# Mutating a minibinder against a bacterial PIN domain-containing protein

The target is a bacterial PIN domain-containing protein.

Target sequence: MNILLDTHILLWAAGNPGRLSKEAHALISDPENVLYFSAASLWEIAIKRGLGRTDFEADPRLLRRGLLDNGYAELSINSAHAAALDQLPPIHKDPFDRILIAQSIVEGLVLVTADEMIGRYPGPVRLV

Starting binder sequence: NEKEKRMKRLEKLYQRVLHLYSYSKRDVKMLEKKVKKAKKEAKKGKKGAKEKLKELEEKLKNKLGILALQKERKEKFEEKMKELASQ

Predicted complex (target, then binder):
């Protein structure tokens, strides 16, 4: 299964795996899964870390290196992803969540998240 | 063919996971020694030793979680590669 991990799941997998649900832990450890992280998640961390958010304390450069070393594939943002935002219903306003949803739809990835609000979007979302 | 491509992908990722698992084991052992030393210092009542112990125990908890994830990944890769080789 081709999986896009949301920002909090990435942070937990890299630095605090005790926060992962059993389902998330199983998905990440399954050798048949291809794990992706988005540039949008690194951007979100950089912004929110700069704002002093305690749940976003990771250095985005070190996180990126660690994810690549663990065999995660990096997903850049392109204009097709940005254009697909227009097709999303206005369920919530978080631009980082919305671009991740758009990327999952365009690229045919399953978006894995613990956020129930994201689970309300149409598209391939796995709530964990 | 597709089976050969899957096995080659699994072997490449397995080597990364195996190296990371080995490093994680070493990190946990080093940190366990630091926690043991910090416990002795806290018992002696050294200034700041209880705060240092708390910090090290939290780091150890996180590193144990990372070790558990890498161990599960390692075992699942080994299990899958063995399954494919028997086909």

All structures and binding outcomes here are computed predictions, not experimental measurements.

## Round 1: R16M and Q70L

The binder's Arg16, in helix 1, grazes target Leu68, Asp69 and Gly71. Its Gln70, in helix 2, hydrogen-bonds to target Asn70. How do R16M and Q70L affect the bound state?

Prediction: It is strongly destabilised, and the starting binder remains the working design. No reliable pose emerges. Neither replacement can donate a side-chain hydrogen bond, which may matter on this polar patch, but their effects cannot be separated.

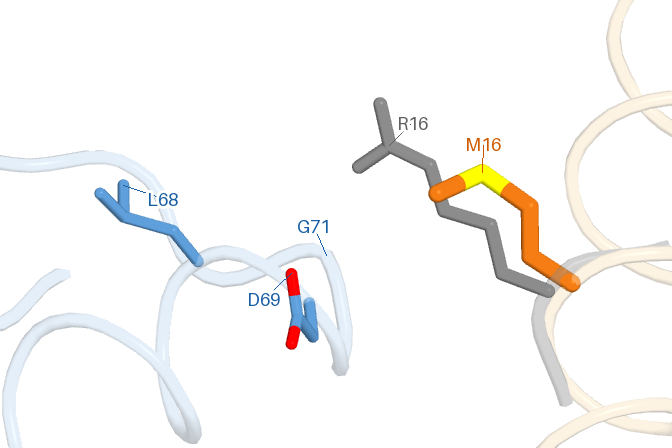
R16M overlaid on the earlier pose near target Leu68, Asp69 and Gly71, with the old side chain gray, the new one orange and target residues blue. The close-ups each come from a single predicted structure, whose polar contacts are dashed; a bond that most other predictions lack is treated as absent in the text.

## Round 2: L10F, R73A and K76L

Binder Leu10 rests on target Pro31, and binder Lys76 on Ser29 and Pro31. Binder Arg73 touches target Ser29 and hydrogen-bonds to Asn70, including its backbone. Is there any binding benefit from these mutations?

Prediction: None. They are a large liability and are dropped. The model cannot place the variant with confidence. Alanine lacks arginine's reach and hydrogen-bond donors, a plausible cause, though the other mutations may contribute.

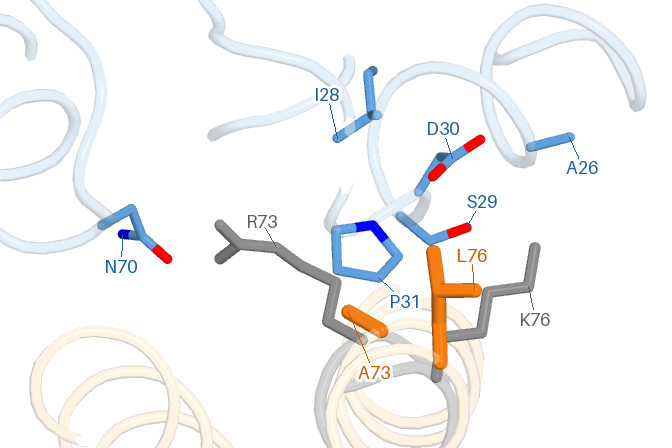
K76L and R73A overlaid on the earlier pose near target Ile28, Ser29, Pro31 and Asn70.

## Round 3: R6E, L20Y, R73Q and F77E

Binder Arg6 forms a salt bridge with target Glu32. Binder Leu20 and Arg73 both meet target Asn70, while binder Phe77 covers Pro31. Is the effect on affinity positive, negative or null?

Prediction: Strongly negative, so the working design stands. The pose becomes uncertain. Glu6 could repel target Glu32, and Glu77 puts a charge where a ring met proline, but no single cause is isolated.

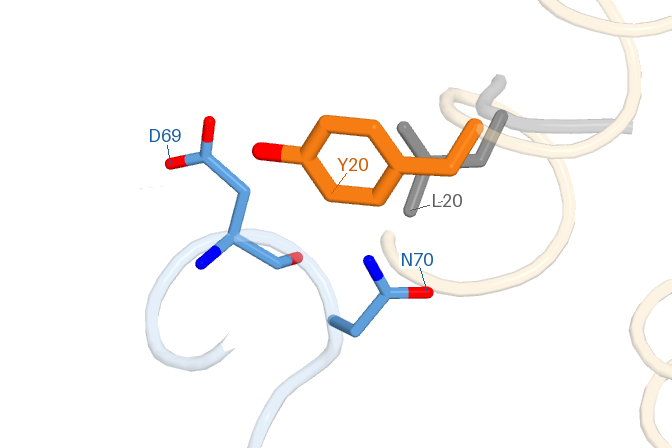
L20Y overlaid on the earlier pose near target Asp69 and Asn70.

## Round 4: L20H and R73Q

Binder Leu20 lies against target Asn70, the residue to which binder Arg73 hydrogen-bonds. Does this variant bind less well than the working design?

Prediction: Yes, far less well, and it is discarded. No dependable pose is found. All three variants lacking Arg73 have fared badly, suggesting that its length and charge matter, although each carries other mutations.

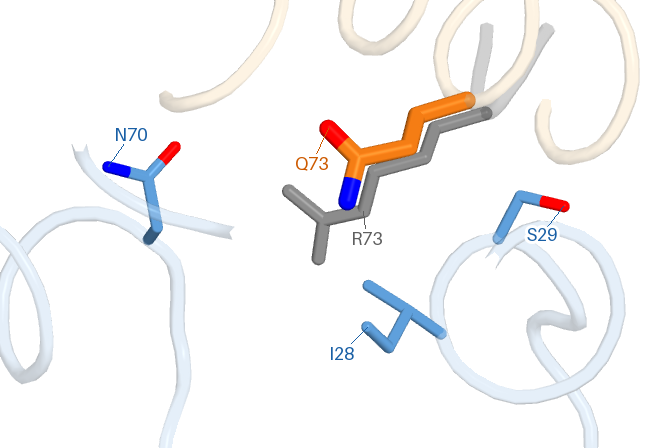
R73Q with target Ile28, Ser29 and Asn70.

## Round 5: L10Q and R16I

Binder Leu10 contacts target Pro31, and binder Arg16 skims Leu68, Asp69 and Gly71. Does this variant bind less or more avidly?

Prediction: Far less avidly, so neither mutation is kept. The binder's placement is unresolved. Glutamine may suit the proline ring poorly, or isoleucine may miss arginine's attraction to the acidic target Asp69.

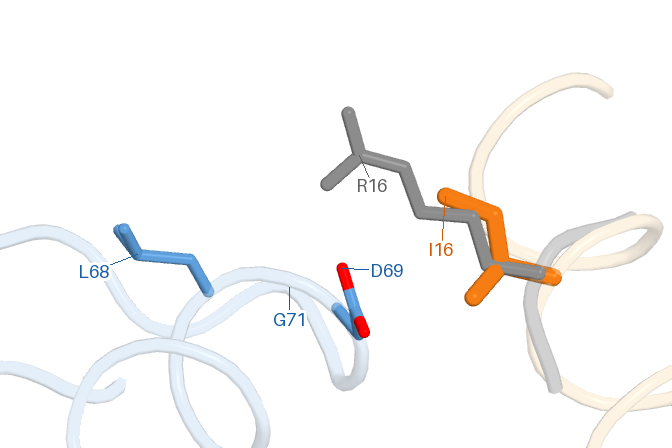
R16I overlaid on the earlier pose near target Leu68, Asp69 and Gly71.

## Round 6: V17L

Binder Val17, in helix 1, has no lasting contact with the target. Does binding get worse or better with V17L?

Prediction: Better, and V17L enters the working design. Leu17 just reaches target Asn70. Binder Arg73 gains a hydrogen bond to the backbone of target Ile28, while binder Gln70 and Arg73 each lose one to Asn70. Leucine's extra length may adjust how the helices sit, and it generally favors helices more than valine does.

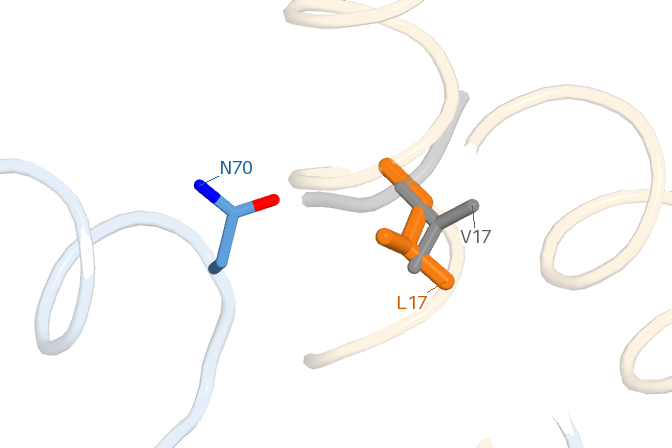
V17L with target Asn70.

## Round 7: G65D, I66V and K76N

In helix 2, binder Gly65 brushes target Pro17, and Ile66 sits against it. Binder Lys76 lies across target Ser29 and Pro31. What happens to the bound state?

Prediction: It is stabilised, and all three mutations carry forward. Asp65 packs against target Pro17, and Val66 meets both Gly15 and Pro17. Asn76 still touches Pro31 and now hydrogen-bonds to the backbone of Ser29. Fuller packing and a short amide suited to exposed backbone could both help.

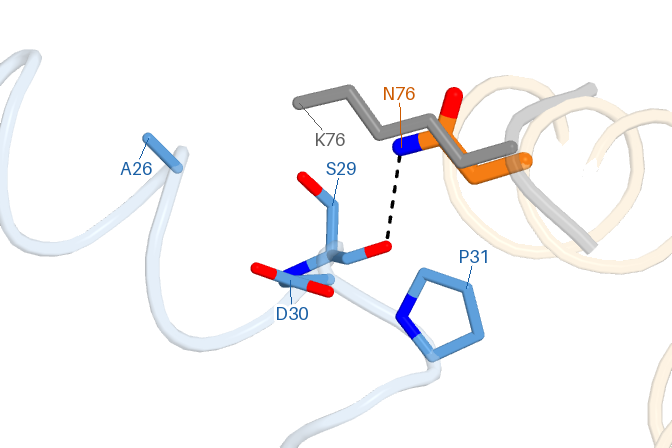
K76N with target Ala26, Ser29, Asp30 and Pro31.

## Round 8: Y23R

Binder Tyr23, in helix 1, makes no consistent target contact. Does Y23R bring any binding benefit?

Prediction: No clear benefit or harm, and Tyr23 stays. Arg23 also remains off the target, which probably explains the tolerance. Binder Arg9 and Arg73 lose hydrogen bonds to the backbones of target Pro31 and Ile28, respectively, without evident cost.

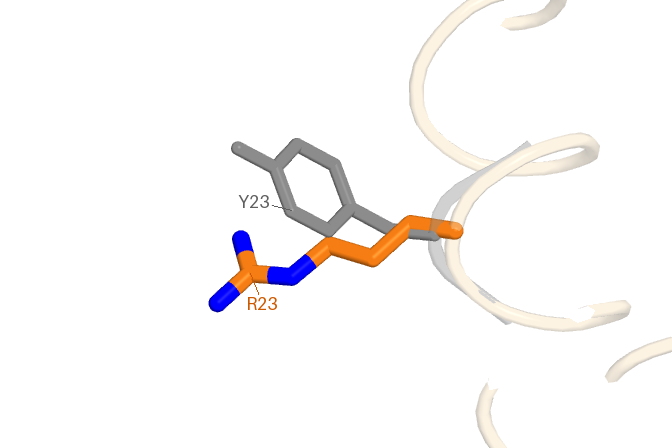
Y23R, with no target residue close enough to draw.

## Round 9: L17V, E72N and K80Y

Binder Leu17 lightly touches target Asn70, and binder Glu72 hydrogen-bonds to His25 and Ser29. Binder Lys80 lies against target Pro31 and forms a salt bridge with Glu32. Is the effect on affinity positive, negative or null?

Prediction: Strongly negative, and the variant is set aside. Val17 loses contact, Asn72 keeps only the Ser29 hydrogen bond, and Tyr80 packs without a salt bridge. Binder Arg6 also loses its bridge to target Glu32, and Arg9 its bond to Pro31, although binder Gln70 and Arg73 regain bonds to Asn70. Undoing V17L while weakening these polar contacts may account for the drop.

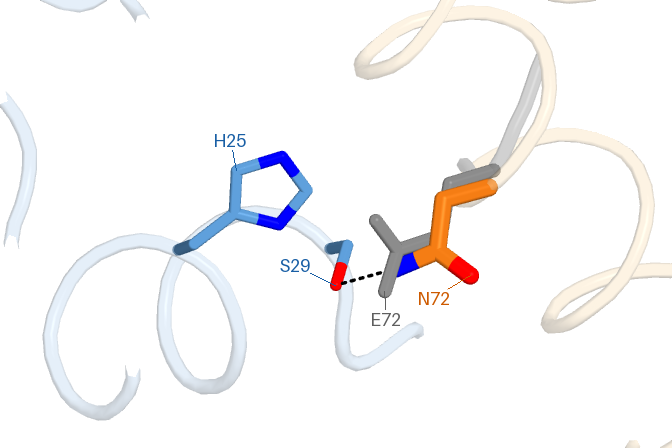
E72N with target His25 and Ser29.

## Round 10: R6S

Binder Arg6 pairs with target Glu32 through a salt bridge. Does the R6S variant bind less well?

Prediction: No, about as well, and the working design keeps Arg6. Ser6 does not engage the target, and binder Lys80 stops packing against Glu32. The bridge from position 6 seems dispensable, perhaps because Lys80 supplies another.

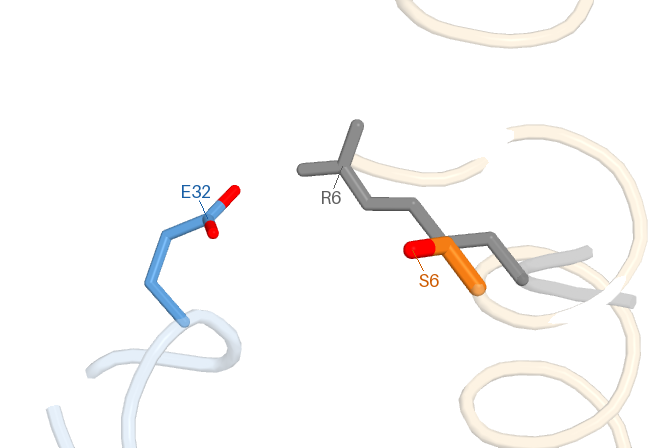
R6S with target Glu32.

## Round 11: R6N, L20I, D65L and F77Y

Binder Arg6 bridges to target Glu32, and binder Leu20 rests on Asp69 and Asn70. Binder Asp65 and Phe77 cover target Pro17 and Pro31, respectively. Is binding less or more avid with these mutations?

Prediction: More avid, and all four join the working design. Asn6 leaves the target, while Ile20, Leu65 and Tyr77 keep their predecessors' partners. Binder Arg9 now touches target Val34, binder Leu13 meets Gly71, and binder Arg16 hydrogen-bonds to the backbone of Leu68. Leucine may suit the nonpolar Pro17 ring better than aspartate, but the gain belongs to the whole set.

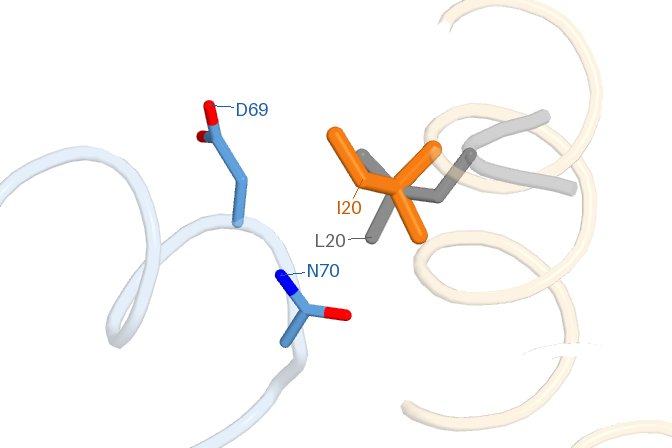
L20I with target Asp69 and Asn70.

## Round 12: N76A and Y77F

Binder Asn76 hydrogen-bonds to the backbone of target Ser29, and both it and Tyr77 touch Pro31. Does binding get worse or better?

Prediction: Much worse, most likely, so Asn76 and Tyr77 stay. Both replacements still contact target Pro31, but Ala76 cannot make the hydrogen bond. Since earlier working designs accommodate Phe77, losing the amide is the likelier cause, though it is not tested alone.

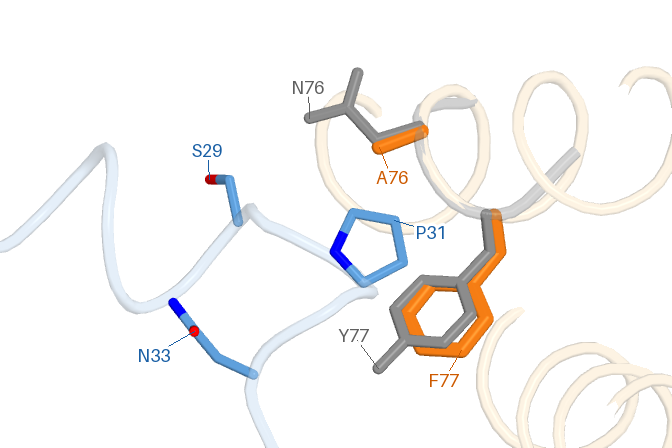
N76A and Y77F with target Ser29, Pro31 and Asn33.

## Round 13: L10E, V66I, L69V and E72M

Binder Leu10 grazes target Pro31, and binder Val66 meets Gly15 and Pro17. Binder Leu69 nestles against target His25 and Ile28, while binder Glu72 hydrogen-bonds to His25 and Ser29. How does the bound state respond?

Prediction: It is strongly destabilised, and nothing carries forward. No credible pose remains. Methionine cannot replace glutamate's hydrogen bonding, valine may fall short of target Ile28, and Glu10 brings negative charge near the acidic Glu32 loop. Any of these could contribute.

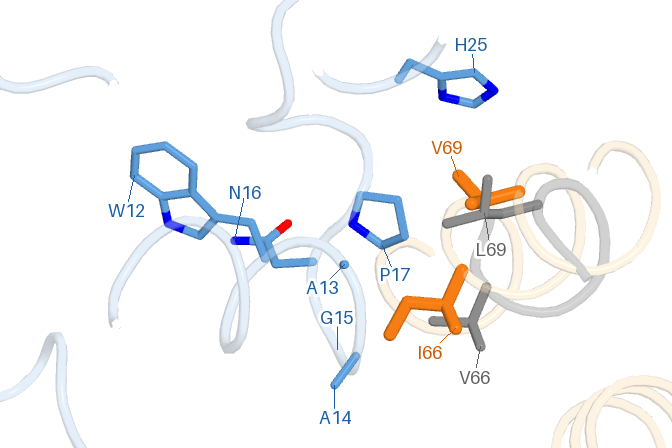
V66I and L69V overlaid on the earlier pose near target Gly15, Pro17 and His25.

## Round 14: L10D, L13H, R16L and R73K

Binder Leu10 skims target Pro31, and binder Leu13 contacts Gly71. Binder Arg16 hydrogen-bonds to the backbone of target Leu68, and binder Arg73 to those of Ile28 and Asn70. Is there a binding benefit here?

Prediction: None. The set is a severe liability and is dropped. The model settles on no trustworthy pose. Lysine keeps the charge at 73 but lacks arginine's broad hydrogen-bonding group, and Leu16 has no side-chain donor. Lost backbone bonds are therefore one possible explanation.

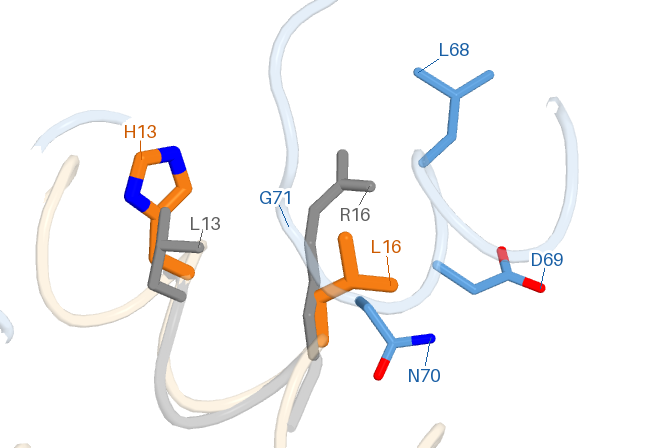
R16L and L13H overlaid on the earlier pose near target Leu68, Asp69, Asn70 and Gly71.

## Round 15: L13H, N62S, E72H and N76E

Binder Leu13 touches target Gly71, and binder Asn62 brushes Gly15, Asn16 and Pro17. Binder Glu72 hydrogen-bonds to target His25 and Ser29, and Asn76 to the Ser29 backbone. Is the effect on affinity positive, negative or null?

Prediction: Strongly negative, leaving the working design unchanged. The binding geometry is uncertain. Both mutations near target Ser29 could disturb its hydrogen bonds, particularly as charged glutamate cannot donate one as asparagine does.

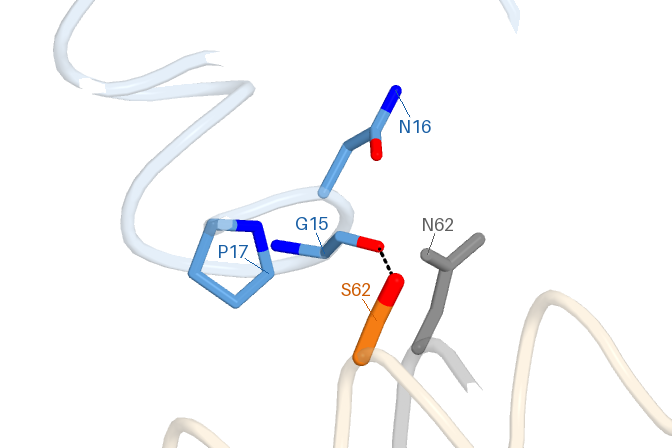
N62S with target Gly15, Asn16 and Pro17.

## Round 16: L13E and L69F

Binder Leu13 lies against target Gly71, and binder Leu69 against His25 and Ile28. Does this variant bind less well?

Prediction: Yes, less well, and both leucines stay. Glu13 only grazes target Gly71, while Phe69 extends its contacts to target Ala13, Pro17 and Leu20. However, binder Ile20 and Gln70 lose their grip on target Asn70, and binder Arg73 stops packing against Ile28. The larger ring may shift the binder, or Glu13 may be unwelcome near target Asp69.

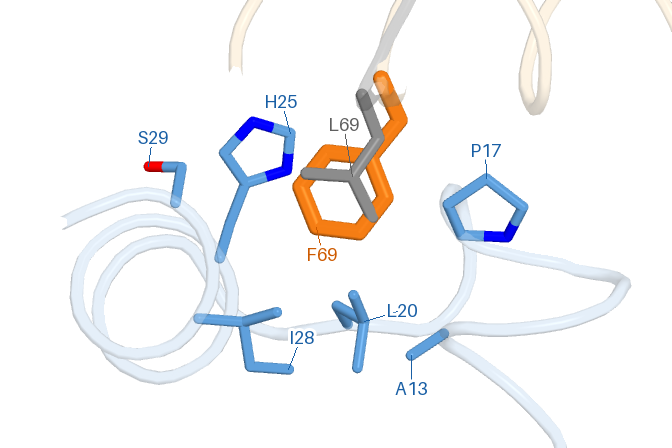
L69F with target Ala13, Pro17, Leu20, His25 and Ile28.

## Round 17: N6K and L13V

Binder Asn6 has no persistent target contact, while binder Leu13 rests on target Gly71. Does this variant bind less or more avidly?

Prediction: More avidly, and both mutations are kept. Lys6 forms a salt bridge with target Glu32, binder Lys80 packs against Glu32 again, and Val13 touches Gly71 only lightly. The charge pairing may help, but R6S removes a similar bridge without clear cost, so the contacts do not fully explain the gain.

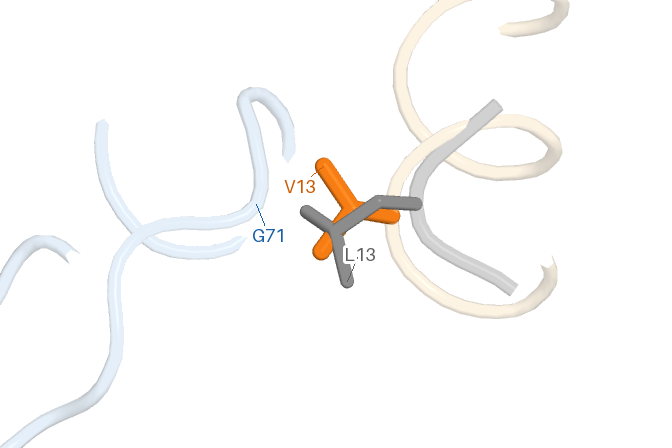
L13V with target Gly71.

## The final design

The round 17 variant is the best overall, with a confidently modelled interface and far better predicted binding than the start. It carries R6K, L13V, V17L, L20I, G65L, I66V, K76N and F77Y.

Final binder sequence: NEKEKKMKRLEKVYQRLLHIYSYSKRDVKMLEKKVKKAKKEAKKGKKGAKEKLKELEEKLKNKLLVLALQKERKENYEEKMKELASQ

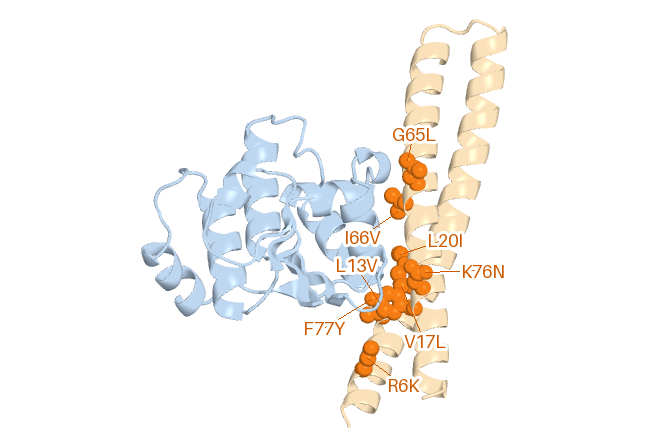
The final complex, with the target pale blue, the binder pale orange and side chains that differ from the start as orange spheres.

## What this target wants from a binder

The predictions favor nonpolar packing interspersed with hydrogen bonds to the target's backbone. On binder helix 2, that means Leu65 and Val66 over target Pro17, a medium-sized Leu69 against His25 and Ile28, and an aromatic ring at 77 over Pro31. Binder Arg73 reaches the backbones of target Ile28 and Asn70, and Asn76 that of Ser29. Binder Glu72 pairs with target His25 and Ser29, Gln70 with Asn70, and Lys80 with Glu32.

On binder helix 1, they favor aliphatic side chains at 10, 13, 17 and 20, with Arg9 and Arg16 bonding to the backbones of target Pro31 and Leu68. Binder positions 6 and 23 appear more tolerant.

The predictions argue against replacing binder Arg16, Glu72 or Arg73, removing the amide at 76, placing polar residues at 10 or 13, or resizing Leu69. These cautions come from combined mutations, so each is tentative. Only V17L improves predicted binding in isolation.